Student: The target is the chaperone NapD from Alphaproteobacteria, or possibly one domain of it: MSEHHLSSLVIHAKPAQLDDVARRLEAEGCEVHVRSEHGKLVVTLEAPSQSVLNDTLTRIQLLPGVLAATLVYHHVDDADPGAVGPSQVQPQETRA

The starting design is an 82-residue minibinder: SDREEFREAMRRVAAVLRALFEEEVRGIEEEARRSGDEALARRRIERLRRDFQRAYEAIRRKYKRFFEASNAHERARLGLNN

Folding the sequences together gives this model.
């Protein structure tokens, strides 16, 4: 439920805008690990949910100077909740 | 498992970093062919390799901490069942 996601991405940006793109990626919550003079960046991104992750990825793809964003690896820290059937234990109000 | 996922994450990260490193090396080598300065190209490639190694380790540390924090949290929650 409150799981955490970690994604690694390659961002292809216009070289002239590389520094500005890097700053904007950091503002979106990315950590920038590699900057290529040819406009490629390797970043990691953490998010508290799939929907937050997807929204952030959409904003990244729309950043000025970003030409492409490619997912390298996506980790979902996911407990195994569905296999047990705990709903009869607790009619949780979080299941709306 | 967490070890399997960590290894897979790092394998994919390493593959991406290797491909990018090789692209950058090709550019450096092309410039060296035009300039004739092969010693400069070797120094640039050595510096580039160190930078990519540092990036790999930074990413590795992030995944390691993430998996370790997640694992410890899950073990605390489920240790009563195991």
């Amino acid at each position: 439920m409150s799981e955490h996601h970690l994604s690694s991405l390659v961002i292809h940006a216009k070289p002239a805008q590389l520094d500005d793109v890097a700053r904007r990626l950091e503002a979106e919550g990315c950590e920038v690990h590699v900057r290529s003079e040819h406009g490629k960046l390797v970043v990691t991104l953490e998010a508290p949910s799939q929907s937050v992750l997807n929204d952030t990825l959409t904003r990244i793809q729309l950043l000025p100077g970003v030409l492409a964003a490619t997912l390298v690896y996506h980790h979902v820290d996911d407990a195994d909740p569905g296999a047990v059937g705990p709903s009869q234990v607790q009619p949780q109000e979080t299941r709306a | 498992s967490d070890r399997e996922e960590f290894r897979e994450a790092m394998r994919r990260v390493a593959a991406v970093l290797r491909a990018l490193f090789e692209e950058e090396v090709r550019g450096i080598e092309e410039e060296a062919r035009r300039s004739g300065d092969e010693a400069l190209a070797r120094r640039r490639i050595e510096r580039l390799r160190r930078d990519f190694q540092r990036a790999y380790e930074a990413i590795r540390r992030k995944y390691k901490r993430f998996f370790e924090a997640s694992n410890a949290h899950e073990r605390a929650r489920l240790g009563l069942n195991n």

Where does it sit?

Tutor: Two binder helices lie across the target's beta strands and reach an adjoining loop. All structures and binding changes here are computed predictions, not experimental observations.

Student: Binder Tyr63 touches target Leu6 and Tyr73 and hydrogen-bonds to Ser8. Does Tyr63His raise affinity, lower it or leave it alone?

Tutor: Predicted affinity is about the same. Histidine keeps all three contacts, which may explain why. The start remains our working design until a mutant beats it.

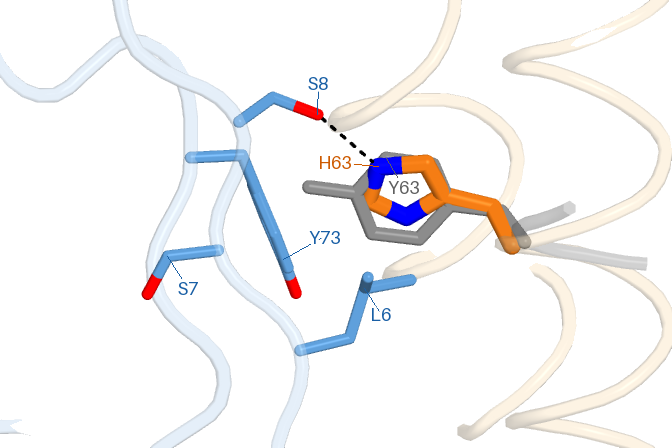
Tyr63His, with the old side chain gray, the new one orange, and target Leu6, Ser8 and Tyr73 blue. Throughout, dashed lines are the polar contacts of just the one model drawn; only those that persist from model to model count as bonds in the text.

Student: Binder Ala9 rests against target Tyr73. Tell me whether Ala9Trp improves affinity.

Tutor: No, predicted affinity drops. Tryptophan still meets Tyr73, but the binder shifts and its Tyr63 loses that contact, suggesting crowding.

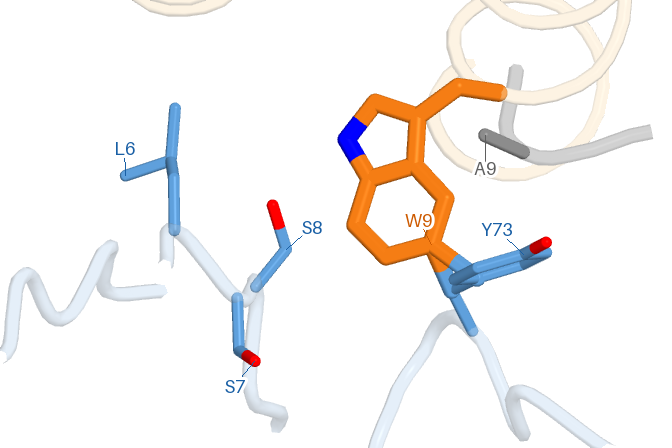
Ala9Trp beside target Leu6, Ser8 and Tyr73.

Student: Would Ala9Met, at that same contact, make the binder better?

Tutor: Probably not; it looks worse. Methionine also touches target Tyr73, so this spot seems to prefer a small side chain.

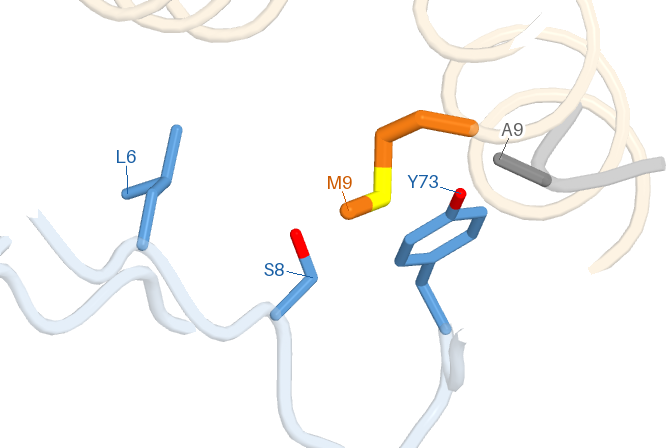
Ala9Met beside target Leu6, Ser8 and Tyr73.

Student: Binder Leu17 touches target Val42, and binder Glu24 hydrogen-bonds to target Ser36 and His38. How would you classify Leu17Val with Glu24Trp?

Tutor: As strongly affinity-reducing in the model. Valine loses its contact, tryptophan lies along target Arg35, Ser36 and Glu37, and the binder shifts. Lost packing, added bulk or both could be responsible.

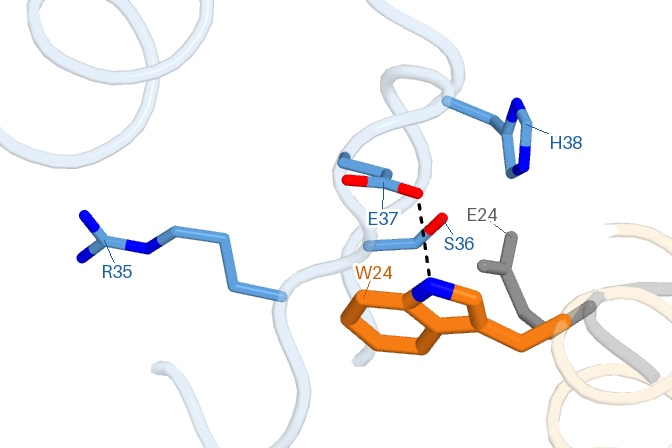
Glu24Trp near target Arg35, Ser36, Glu37 and His38.

Student: Binder Phe67 leans on target His75. Does Phe67Leu improve affinity?

Tutor: Yes, predicted affinity improves, and this becomes the working design. Leucine has no consistent target contact, so the contacts don't explain the gain.

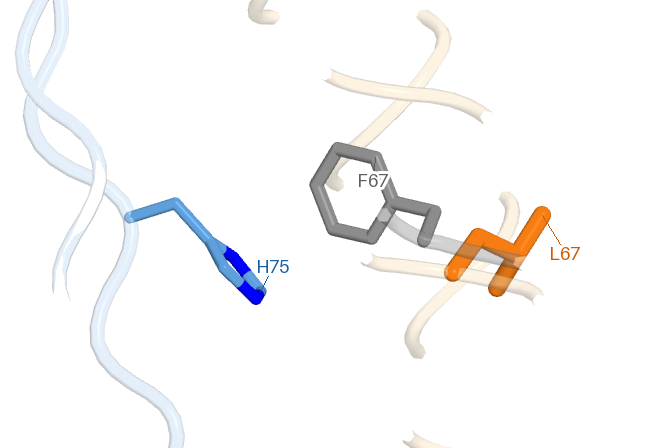
Phe67Leu near target His75.

Student: Binder Phe66 touches target His4, His5, Leu6, Glu46 and His75. Would adding Phe66Met help?

Tutor: Probably, yes, and it joins the working design. Methionine meets target His4, Leu6, His75 and Asp77, while binder His73 gains a hydrogen bond to Asp77. A flexible chain may fit this largely polar patch better than a phenyl ring.

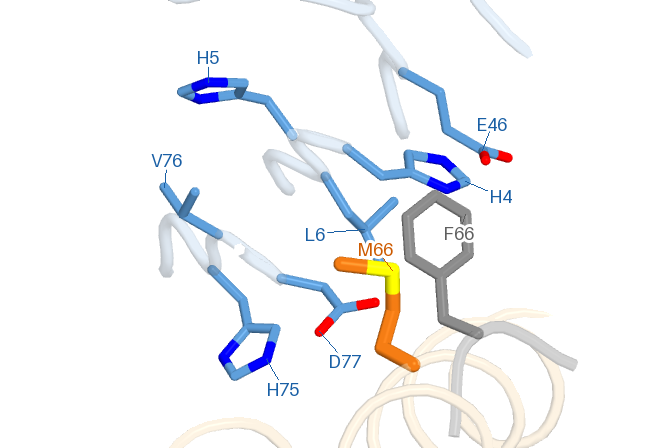
Phe66Met among target His4, Leu6, His75 and Asp77.

Student: Binder Glu24 now hydrogen-bonds to target Ser36 and the Glu37 backbone, while binder Ile59 touches target His33 and Thr44. How does Glu24Arg with Ile59Met rate?

Tutor: Predicted binding is far weaker. Arginine trades those bonds for one to the target's Arg35 backbone, and methionine additionally reaches target Val42. The charge reversal or the altered packing could be at fault.

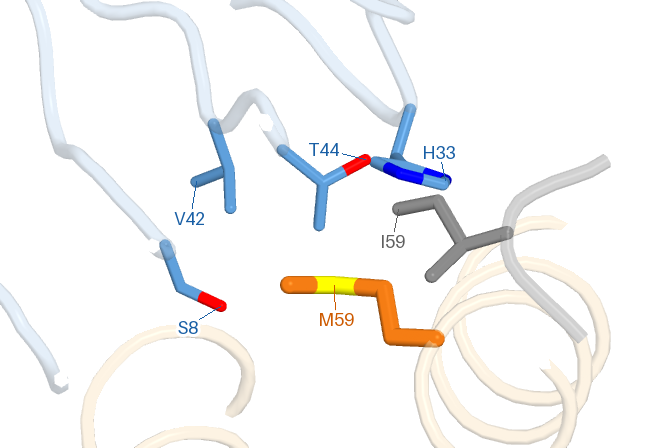
Ile59Met beside target His33, Val42 and Thr44.

Student: Binder Val13 only grazes target Ser8 and Val72. Does Val13Phe strengthen binding?

Tutor: No, predicted affinity falls sharply. The ring presses against both, but the binder shifts, losing contacts from its Glu5, Glu8 and Arg12. The gap is probably too small for phenylalanine.

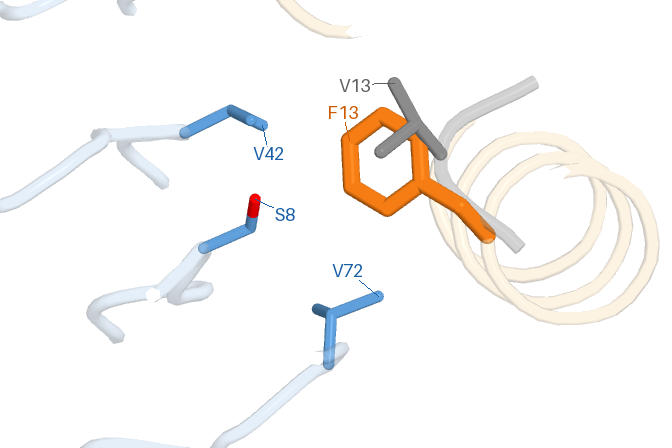
Val13Phe beside target Ser8, Val42 and Val72.

Student: Binder Glu8 touches target Tyr73, and binder Glu24 holds target Ser36 and Glu37. Would Glu8Arg with Glu24Asp be better?

Tutor: Probably not; it looks unchanged. Arginine still touches Tyr73, and the shorter aspartate keeps the Ser36 bond while losing the backbone one. Those retained contacts may suffice.

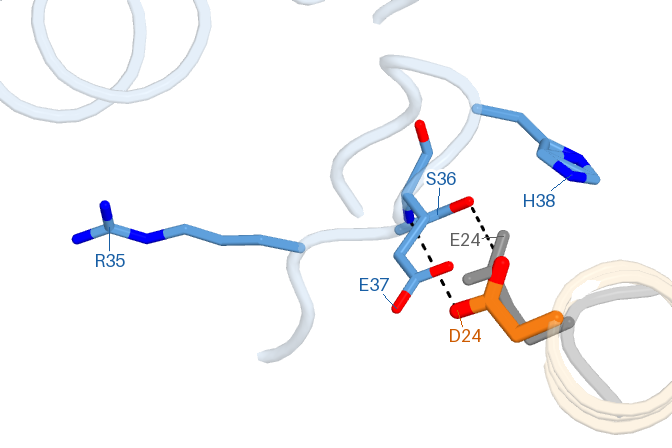
Glu24Asp near target Ser36, Glu37 and His38.

Student: Binder Glu23 touches target His38 and forms a salt bridge with Lys40; binder Ala58 skims target His33. Where does Glu23Ile with Ala58Gly fall?

Tutor: It reduces predicted affinity. Isoleucine loses both contacts, while glycine stays marginal. The missing salt bridge is a plausible cause, but glycine can also destabilise a helix.

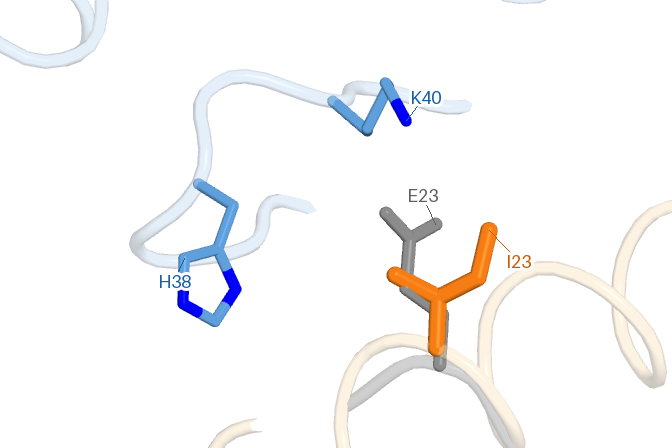
Glu23Ile near target His38 and Lys40.

Student: Binder Arg12 lies against target Val72 and Tyr73, and binder Ile59 against target His33 and Thr44. Does Arg12Glu with Ile59Lys improve affinity?

Tutor: No, predicted affinity drops steeply, and the binder cannot be placed reliably. Burying lysine's charge could be costly, as could reversing the charge at 12, but the effects can't be separated.

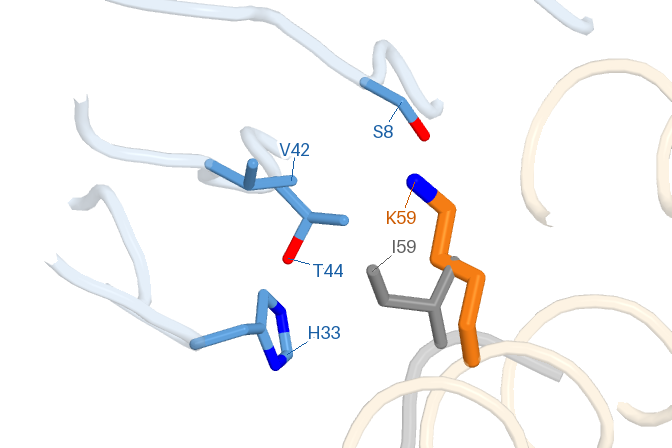
Ile59Lys, overlaid on the working design's pose, near target His33, Val42 and Thr44.

Student: Binder Asp2 has no lasting contact with the target. Would Asp2Leu help?

Tutor: Probably not; the mutant looks equivalent. Leucine finds no partner either, presumably being too far away.

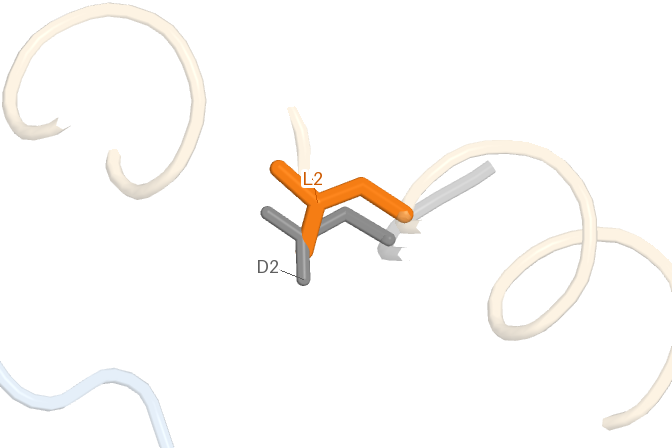
Asp2Leu, with no target residue near enough to show.

Student: Binder Val16 sits against target Val10 and Val72, and binder Glu24 bonds to target Ser36 and Glu37. How would you categorise Val16Trp with Glu24Met?

Tutor: As strongly affinity-reducing, by prediction. No dependable bound arrangement emerges. Tryptophan may overfill the valine patch, and methionine cannot replace glutamate's hydrogen bonds, but neither can be singled out.

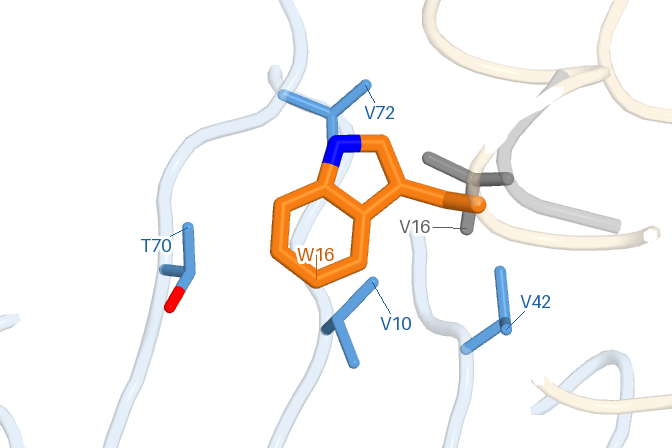
Val16Trp near target Val10, Val42 and Val72.

Student: Does Glu24His alone, at that same Ser36 and Glu37 contact, improve affinity?

Tutor: No, modelled affinity drops. Histidine touches target Ser36 but makes neither hydrogen bond. Its rigid ring may fit poorly beside the loop.

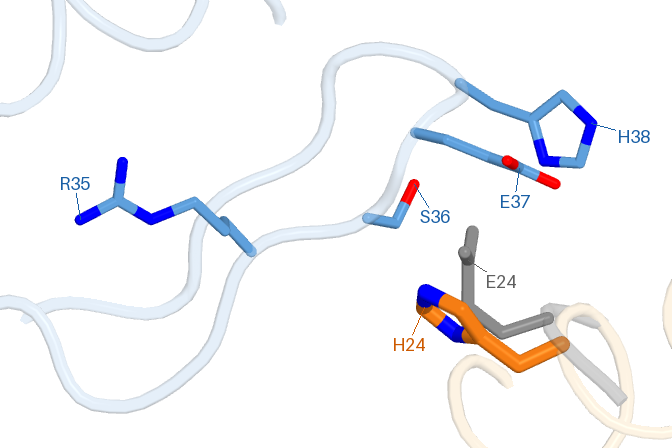
Glu24His near target Ser36, Glu37 and His38.

Student: Binder Glu5 hydrogen-bonds to target His75, and binder Met66 touches target His4, Leu6, His75 and Asp77. Would Glu5Phe with Met66His be an improvement?

Tutor: Probably not; it looks level. Phenylalanine rests on target Tyr73 and His75, while histidine keeps methionine's partners and hydrogen-bonds to His75. One bond may be replacing another.

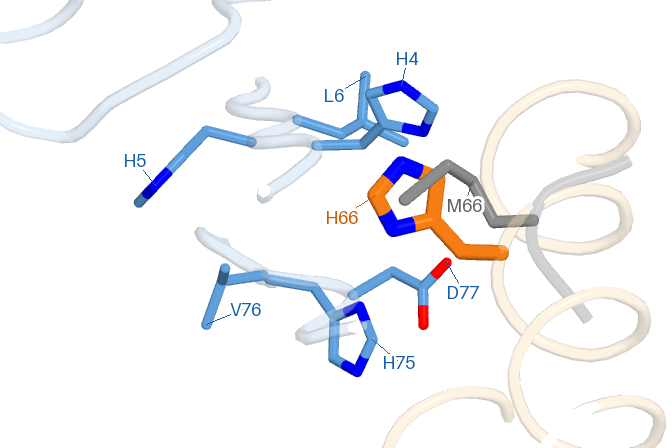
Met66His among target His4, Leu6, His75 and Asp77.

Student: Binder Phe52 touches target Val34. Binder Tyr63 touches target Leu6 and His75 and bonds to Ser8 and the Tyr73 backbone. Is Phe52Tyr with Tyr63Glu helpful, harmful or neutral?

Tutor: Neutral for predicted affinity. Tyrosine keeps the Val34 contact, and glutamate still meets Leu6 and bonds to His75, perhaps offsetting the lost bonds.

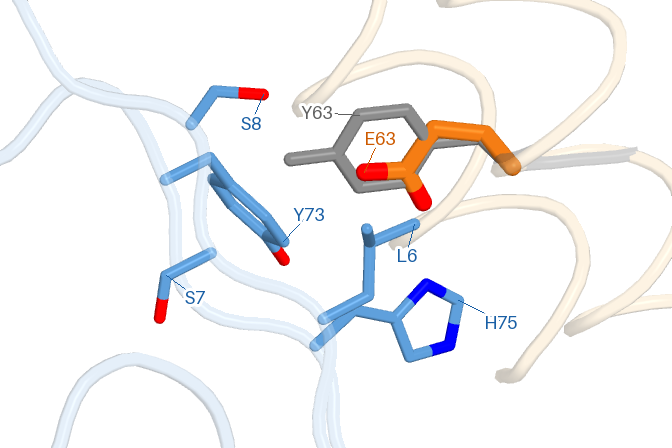
Tyr63Glu beside target Leu6, Ser8, Tyr73 and His75.

Student: Binder Ala69 brushes target Asp77, and binder Glu24 has its bonds to target Ser36 and Glu37. Does Glu24Gln with Ala69Ile raise affinity?

Tutor: No, predicted affinity is steady. Isoleucine remains peripheral, and glutamine touches Ser36 without either bond. Shape may therefore matter more at 24 than those bonds, though a new bond from binder Ser70 to target Asp77 could be compensating.

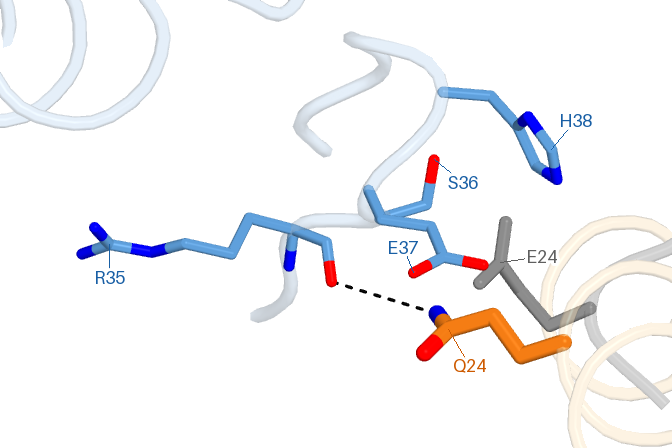
Glu24Gln near target Ser36, Glu37 and His38.

Student: Binder Leu20 rests on target Lys40, while binder Asn71 has no regular target partner. Would Leu20Ile with Asn71Glu make the binder better?

Tutor: Probably, yes, and both mutations enter the working design. Isoleucine still meets Lys40 and glutamate gains no partner, so the contacts reveal neither the reason nor which mutation matters.

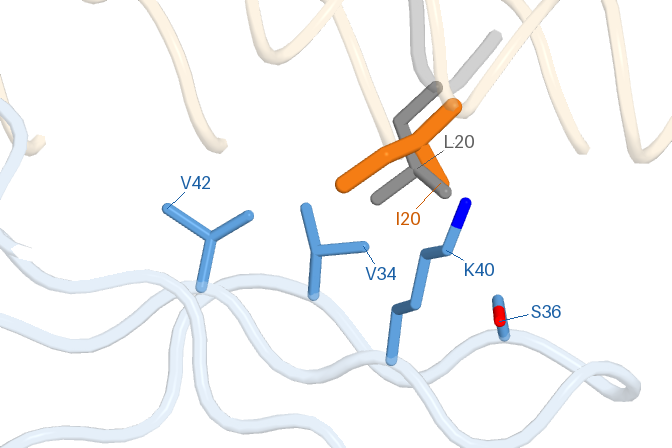
Leu20Ile near target Val34, Lys40 and Val42.

Student: Binder Glu8 still touches target Tyr73. How would you classify Glu8Arg alone?

Tutor: As affinity-neutral in the model, so it is not kept. Arginine also lies against Tyr73, suggesting that this contact accepts either charge.

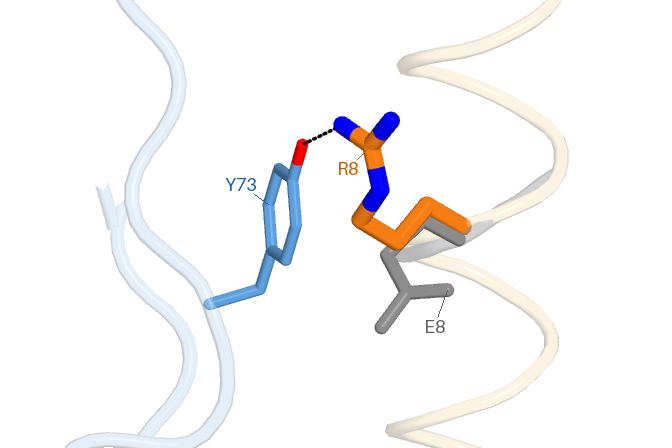
Glu8Arg beside target Tyr73.

Student: Which design is best overall?

Tutor: The one carrying Leu20Ile, Phe66Met, Phe67Leu and Asn71Glu. It has a confidently modelled interface and is predicted to bind far better than the start: SDREEFREAMRRVAAVLRAIFEEEVRGIEEEARRSGDEALARRRIERLRRDFQRAYEAIRRKYKRMLEASEAHERARLGLNN

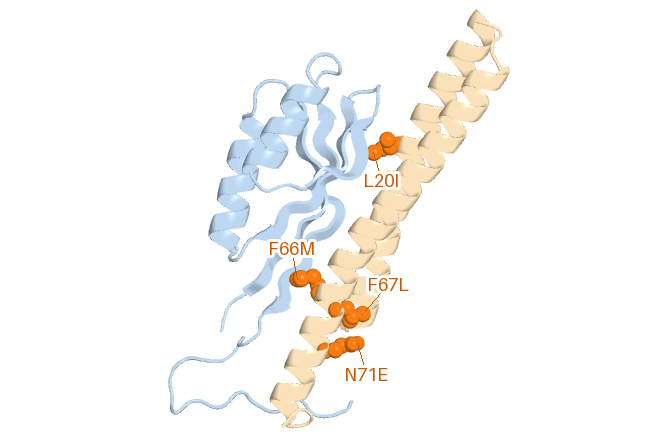
The final complex, with the target pale blue, the binder pale orange and the changed side chains as orange spheres.

Student: What does this target want from a binder?

Tutor: The predictions favor a closely fitted hydrophobic centre: binder Val16 on target Val10 and Val72, Leu17 on target Val42, Phe52 on target Val34, and Ile59 on target His33 and Thr44. They prefer methionine at binder position 66 and leucine at 67 over phenylalanine, and favor Ile20 and Glu71 as a pair.

Around that centre, the best design has polar partners. Binder Glu23 pairs with target Lys40, and binder Lys62 with target Glu31 and Glu46. Binder Glu24 hydrogen-bonds around target Ser36, where aspartate or glutamine also appears tolerable. Binder positions 8 and 63 accept some variety.

Keep binder positions 9 and 13 small, and avoid histidine at 24. The paired mutations also caution, less conclusively, against bulk at 16 or 24, charge changes at 12 or 59, and losing the salt bridge at 23.